Side-chain swaps in a nanobody against an exosome protein

The target is an exosome protein from the TACK group, possibly a single domain of it: MIKGSFQINVEMSFFVHATEDKQKLFDKIKLIFNLSSETFKENVFEGHYGNPIIKYTIYLKGSLAKHVLKLIFKNLDPVDKNLLLESIEKRIDEHKNLYLRVEKSGLFKNFFKLDGSNVIHFKLSPKNKNVKNVKDFYKNFIMELEQE

The starting nanobody, numbered sequentially along its chain: QVQLVESGGGLVQAGDSLRLSCAASGRTSGFLTAGWFRQALGKEREFVAVINVIDGNLYYTDSVKGRFTISRDNAKNTVYLQMNSLKPEDTAVYYCARSLQFVRRILRGNLNFDYWGQGTQVTVSS

Co-folded model of the target and the binder:
Amino acid sequence: MIKGSFQINVEMSFFVHATEDKQKLFDKIKLIFNLSSETFKENVFEGHYGNPIIKYTIYLKGSLAKHVLKLIFKNLDPVDKNLLLESIEKRIDEHKNLYLRVEKSGLFKNFFKLDGSNVIHFKLSPKNKNVKNVKDFYKNFIMELEQE
Amino acid sequence: QVQLVESGGGLVQAGDSLRLSCAASGRTSGFLTAGWFRQALGKEREFVAVINVIDGNLYYTDSVKGRFTISRDNAKNTVYLQMNSLKPEDTAVYYCARSLQFVRRILRGNLNFDYWGQGTQVTVSS
């Protein structure tokens, strides 16, 4: 086991749509990701037609960030894992952040599905911004964390 | 780290019952699957029973269905295996385990649990 600080910070966020049961969604997320002791930040925005759009965000560091990422990478089926690795460069921004999306509906069926129309967003940021080949960094990180 | 300690093994007669316990210390939450495996002398380790920690769904290998029951006590961080109507072929070292994978991923074949106990011997004489 690696001692010391985990090298990736995670911003986890999602929108709550009017048709969704907010409490049921939070309960499922907190149980799966082991976040029952954590508080999400709520931000309310005005939508195109004046309707409220609610976004929940939590910032994860250290062992919590590592745990959340291990769960994702250990539970992707081979098709989604290959898709992630093959498309990884398109998921990285100019600030070396990696963006992942996990479909909400899959969580209620006890699996992780990448992408889709109604997702939880994960923004991964390296603590050390001096990463040279960021594509290889994230590929190696994903493969190593899955095998841990 | 997480330490898993099995207890409850021993020598019994065919038809008897035993209850195995698996206590966890250290980080005791965040796992998606808990389970029991066994390894008889000279054989490959095999799955016995697993439980989905989130929804409580239970899965058993065919040879133990109706005789063994897996259960959990989240407050005590403990998982149990109640073994009834024991047979000589149940003789094995029994291991408890915890996984960050959903049961679906486990049963599809890689059986890659993250933490294992050291095992407890169960011997069933005829």

Every structure and every effect on binding described here is a computed prediction, not a measurement.

1. Problem: Which better describes the R104E+R105M design: a stronger binder than the starting nanobody, or a weaker one? Solution: A stronger one, by prediction, and it becomes the incumbent. In the binder's CDR3, Arg104 lies against target Phe111, whereas Glu104 touches and hydrogen-bonds to target Asn110. Met105 only grazes target Asn75, where Arg105 packs. The loop sheds two positive charges, which may suit a site bearing lysines, but neither swap can be credited alone.

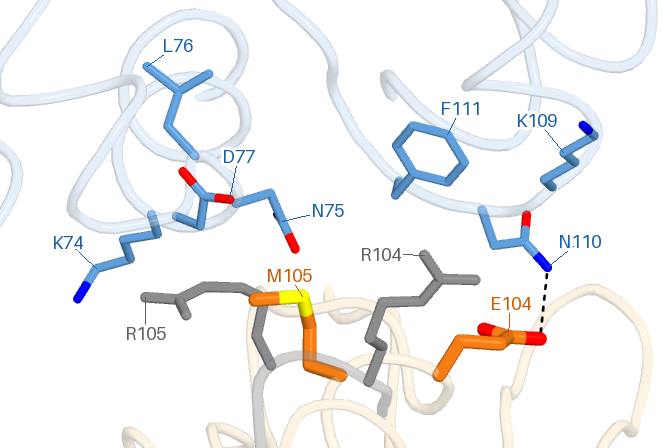
R104E+R105M near target Asn75, Asn110 and Phe111, with old side chains gray, new ones orange and target residues blue. Here and below, any dashes link polar atoms that lie close in one sampled model; the text goes by what most predictions agree on, which may be fewer bonds.

2. Problem: What would you expect if I54V+F102A were applied to the incumbent? Solution: Expect much weaker binding. In the incumbent, CDR2 Ile54 rests on target Leu31 and Ile32, while CDR3 Phe102 nestles among target Ile32, Asn75, Asn110, Phe111 and Phe112. Both swaps remove nonpolar bulk, probably leaving this largely hydrophobic patch poorly filled. The design cannot be placed reliably on the target, so its new contacts are unknown.

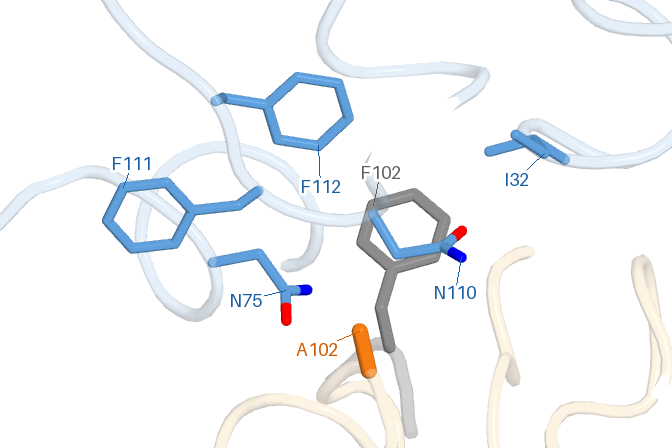
F102A beside target Ile32, Asn75, Phe111 and Phe112.

3. Problem: Does V53L+Q101L+E104R+L111R make a better or a worse binder? Solution: A better one, as modelled, and all four swaps carry forward. CDR3 Leu101 keeps Gln101's packing against target Lys74 but gives up a hydrogen bond to that residue's backbone and a contact with target Asn75. The restored Arg104 returns from target Asn110 to Phe111. Binder positions 53 and 111 make no lasting contact before or after, while the backbone of CDR1 Gly30 gains a hydrogen bond to target His67. The individual contributions cannot be separated.

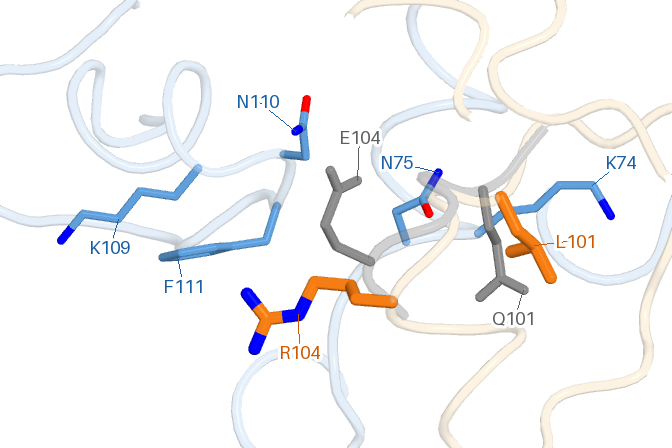
Q101L+E104R with target Lys74, Asn75, Asn110 and Phe111.

4. Problem: Is the S29T+L32F+I54V+F102Q design stronger or weaker than the incumbent? Solution: Far weaker, by prediction, with no dependable binding geometry. In the incumbent's CDR1, Ser29 hydrogen-bonds to target Asn34 and Leu32 sits against target Ile32 and Leu71. Binder Ile54 and Phe102 also meet target Ile32. A polar glutamine in place of the aromatic ring is a plausible cause, though any of the four swaps could contribute.

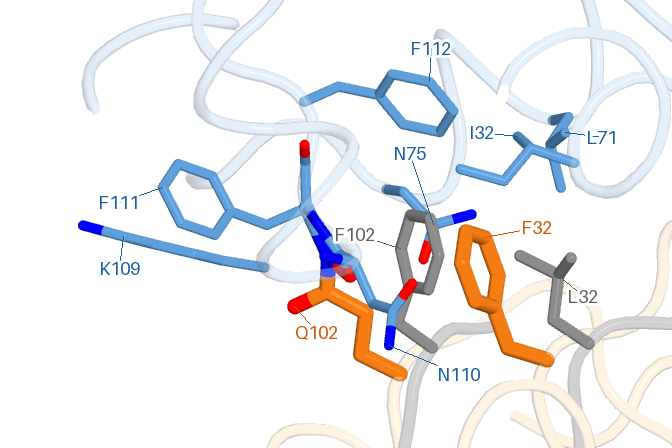
L32F+F102Q with target Ile32, Leu71, Phe111 and Phe112.

5. Problem: What should happen to binding with G30S+L32F+L101F+R108S? Solution: Expect it to weaken greatly. Binder Ser30 bonds to the backbone of target Ile32, replacing Gly30's link to His67. Phe32 keeps the leucine's partners and adds target Asn75, Phe101 stays on target Lys74, and Ser108 loses a faint touch on target Asp77. Elsewhere, binder Ile54 reaches target Asn110 and binder Arg111 pairs with target Glu146. However, binder Ser29 loses its bond to target Asn34, and binder Asp114 its salt bridge to target Lys74. The added bulk may shift the loops unfavorably.

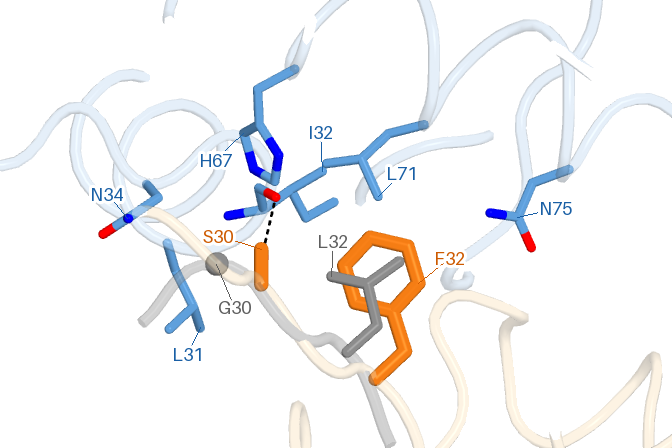
G30S+L32F with target Ile32, His67, Leu71 and Asn75.

6. Problem: Could you assess whether N112L gives a better or a worse binder? Solution: A far worse one, as computed. CDR3 Asn112 only brushes target Lys74, and the leucine design has no trustworthy placement. So slight a contact does not explain the result; perhaps the asparagine supports the loop's shape.

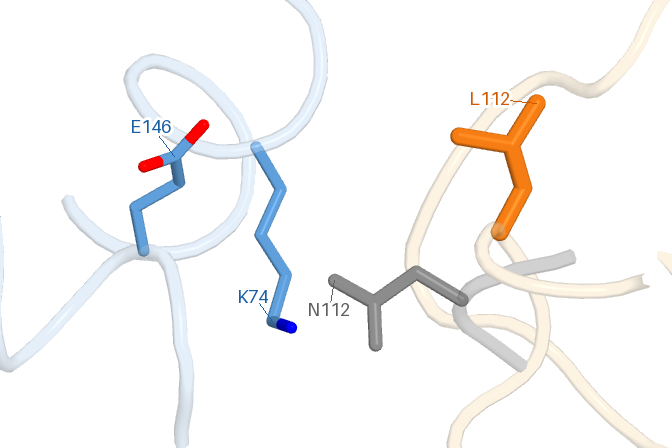
N112L, laid onto the incumbent's pose, near target Lys74 and Glu146.

7. Problem: Which describes the D55E design, stronger or weaker than the incumbent? Solution: Weaker, by prediction. CDR2 Asp55 hydrogen-bonds to target Asn110, and Glu55 keeps that bond while adding a salt bridge to target Lys28. The contacts alone do not account for the decline, though the longer, more flexible side chain may cost more to hold in place.

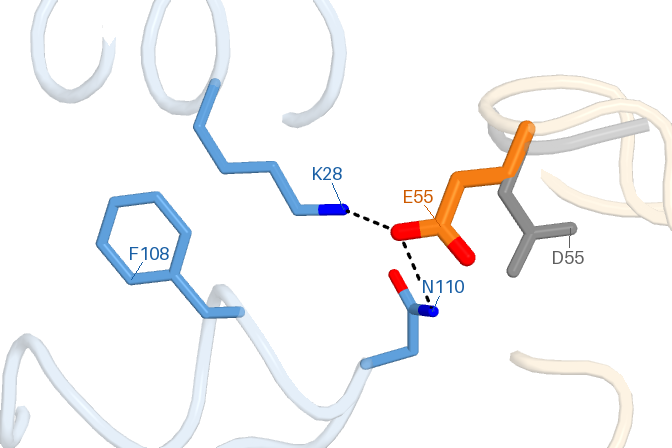
D55E with target Lys28, Phe108 and Asn110.

8. Problem: What would you expect from applying M105K? Solution: Expect weaker binding. CDR3 Met105 skims target Lys74, Asn75 and Leu76. Lys105 packs against that asparagine and hydrogen-bonds to the backbones of the other two. These bonds may not repay the cost of drawing a positive charge out of water beside target Lys74, a reading consistent with the earlier gain when Arg105 is replaced.

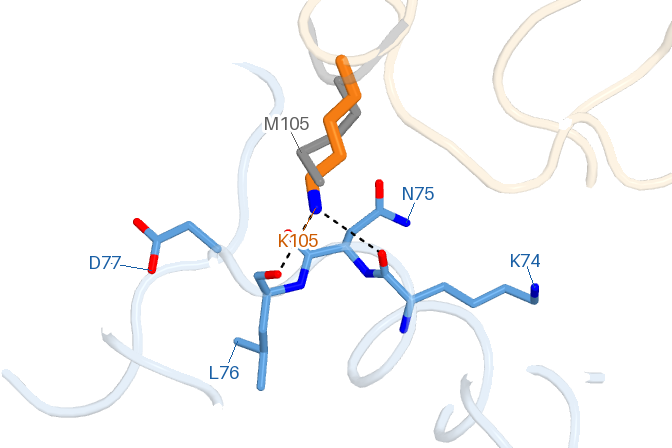
M105K alongside target Lys74, Asn75, Leu76 and Asp77.

9. Problem: Does F102L turn the incumbent into a better or a worse binder? Solution: A much worse one, as modelled. Binder Leu102 retains the backbone hydrogen bond to target Asn75 and most of the phenylalanine's neighbors, but no longer reaches target Ile32. Binder Gly30 also loses its bond to target His67. This swap isolates position 102 and suggests that being hydrophobic is not enough: the ring's size and flat shape seem to matter.

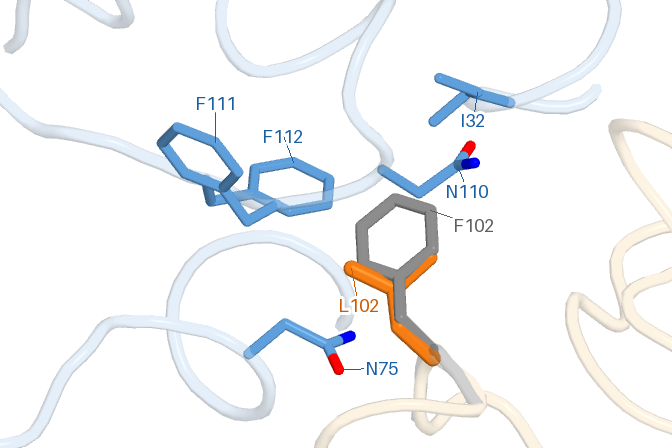
F102L among target Ile32, Asn75, Asn110, Phe111 and Phe112.

10. Problem: Is L32E+L100V a stronger or a weaker binder than the incumbent? Solution: Far weaker, by prediction, and no reliable complex emerges. Binder Leu32 covers target Ile32 and Leu71, while CDR3 Leu100 lies along the target helix at Lys70, Leu71 and Lys74. Glutamate would bring charge to a nonpolar surface and valine has less reach, so either could be responsible.

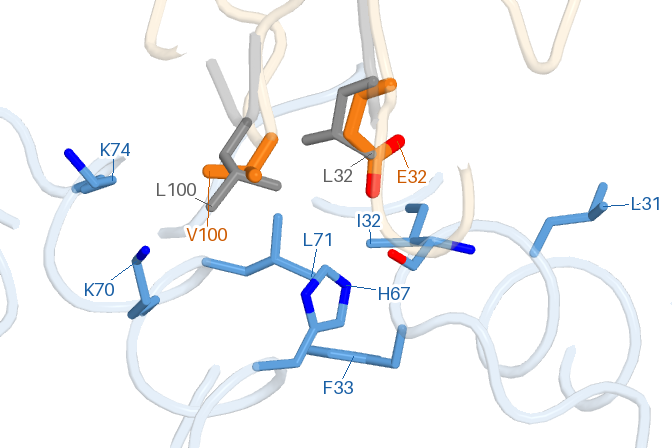
L32E+L100V, laid onto the incumbent's pose, with target Ile32, Lys70, Leu71 and Lys74.

11. Problem: What would you expect if G30A were introduced? Solution: Expect much weaker binding. Binder Gly30's backbone bond to target His67 gives way to glancing contacts between Ala30 and target Asn34 and His67, and binder Leu32 comes away from target Ile32. Such an effect from one methyl group suggests that CDR1 needs glycine's small size or backbone freedom here.

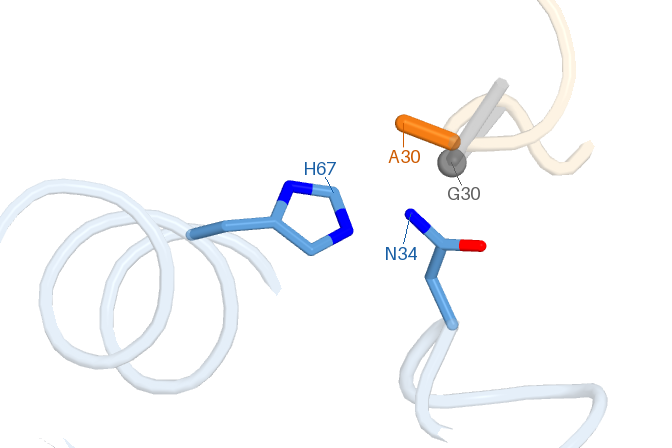
G30A near target Asn34 and His67.

12. Problem: Would you judge G30L+L101F+F102W+D114M a better or a worse binder? Solution: Far worse, as computed, with a placement too uncertain to read contacts from. The binder loses Gly30, which bonds to target His67, and the charge on Asp114 that pairs with target Lys74. It also gains bulk at 101, beside that lysine, and at 102, where tryptophan may overfill the phenylalanine's niche. No single swap can be blamed.

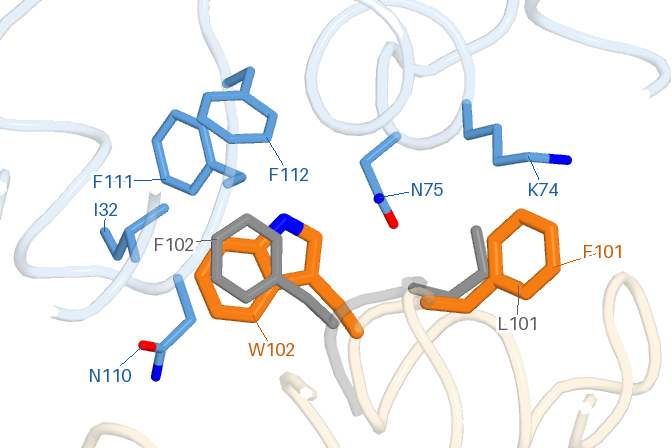
L101F+F102W with target Ile32, Lys74, Phe111 and Phe112.

13. Problem: Which fits R27Y+S29L+L100E+F102S, stronger or weaker than the incumbent? Solution: Much weaker, by prediction, again without a settled pose. Binder Arg27 and Ser29 hydrogen-bond to target His67 and Asn34, respectively, and both are replaced. Binder Leu100 and Phe102 become polar, which probably strips the nonpolar cover from target Leu71, Phe111 and Phe112.

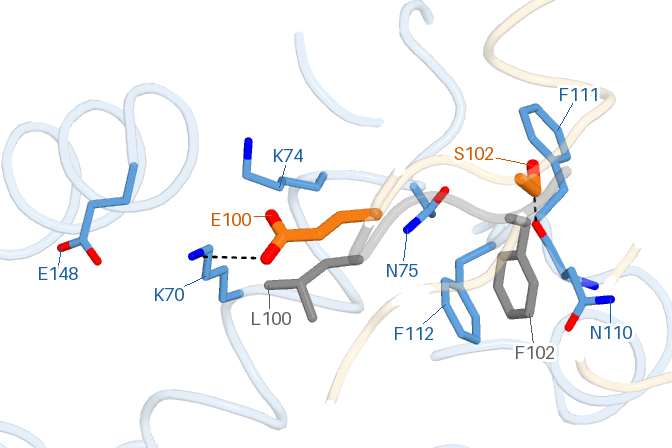
L100E+F102S with target Lys70, Lys74, Phe111 and Phe112.

14. Problem: What would you expect if F113P were applied? Solution: Expect stronger binding; this design becomes the incumbent. Neither side chain at CDR3 position 113 holds a contact with the target, so the effect is presumably indirect. Binder Arg111 gains a hydrogen bond to the backbone of target Lys74, and proline may stiffen the loop in a useful shape. Binder Gly30 loses its bond to target His67, so that bond itself appears dispensable.

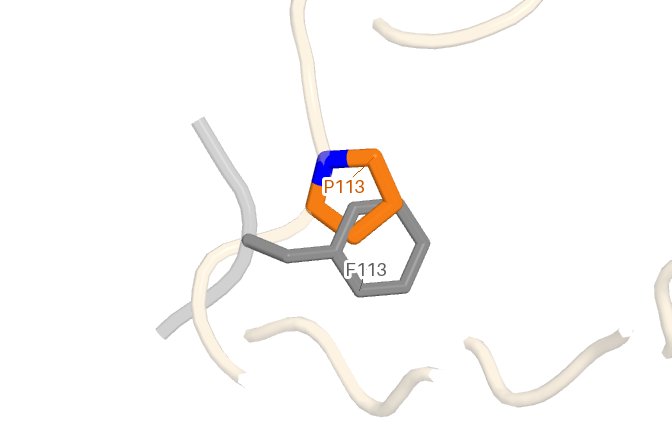
F113P, with no target residue close enough to be drawn.

15. Problem: Does L101V+R104F make a better or a worse binder? Solution: A worse one, as modelled. Binder Leu101 packs against target Lys74, whereas the shorter Val101 only grazes it and Asn75. Phe104 fails to keep Arg104's contact with target Phe111. Binder Arg111 gains packing with target Lys74 and Glu146, apparently too little to compensate.

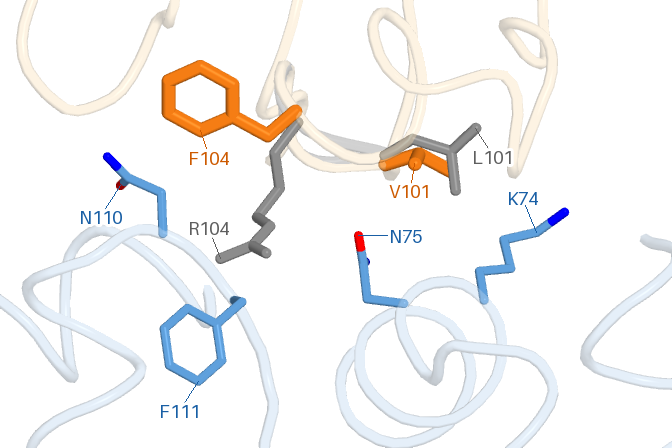
L101V+R104F with target Lys74, Asn75, Asn110 and Phe111.

The best overall is design 14, which carries V53L+Q101L+R105M+L111R+F113P and is predicted to bind far better than the start, with a confidently modelled interface.

Its sequence: QVQLVESGGGLVQAGDSLRLSCAASGRTSGFLTAGWFRQALGKEREFVAVINLIDGNLYYTDSVKGRFTISRDNAKNTVYLQMNSLKPEDTAVYYCARSLLFVRMILRGNRNPDYWGQGTQVTVSS

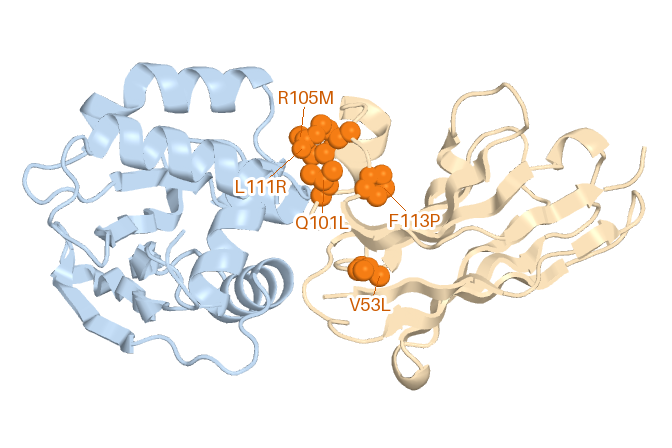
The final complex, with the target pale blue, the binder pale orange and side chains that differ from the start as orange spheres.

Against this target, the predictions favor a nonpolar center built on binder Phe102, which spans target Ile32, Phe111 and Phe112. Binder Leu32, Ile54 and Leu100 cover the adjoining helices, though they are changed only in combination with other swaps. The backbones of binder residues 100 and 102 hydrogen-bond to target Asn75.

Around that center, the favored binder keeps Ser29 for target Asn34, a short acidic Asp55 for target Asn110, Arg104 against target Phe111, and Leu101 and Asp114 for the stem and charge of target Lys74. It also keeps Gly30, Asn112 and Pro113, probably for loop shape, and an uncharged Met105. The predictions argue against shrinking the central hydrophobic residues or making them polar, enlarging position 30, lengthening position 55 or placing lysine at 105, even when a swap adds a hydrogen bond or salt bridge.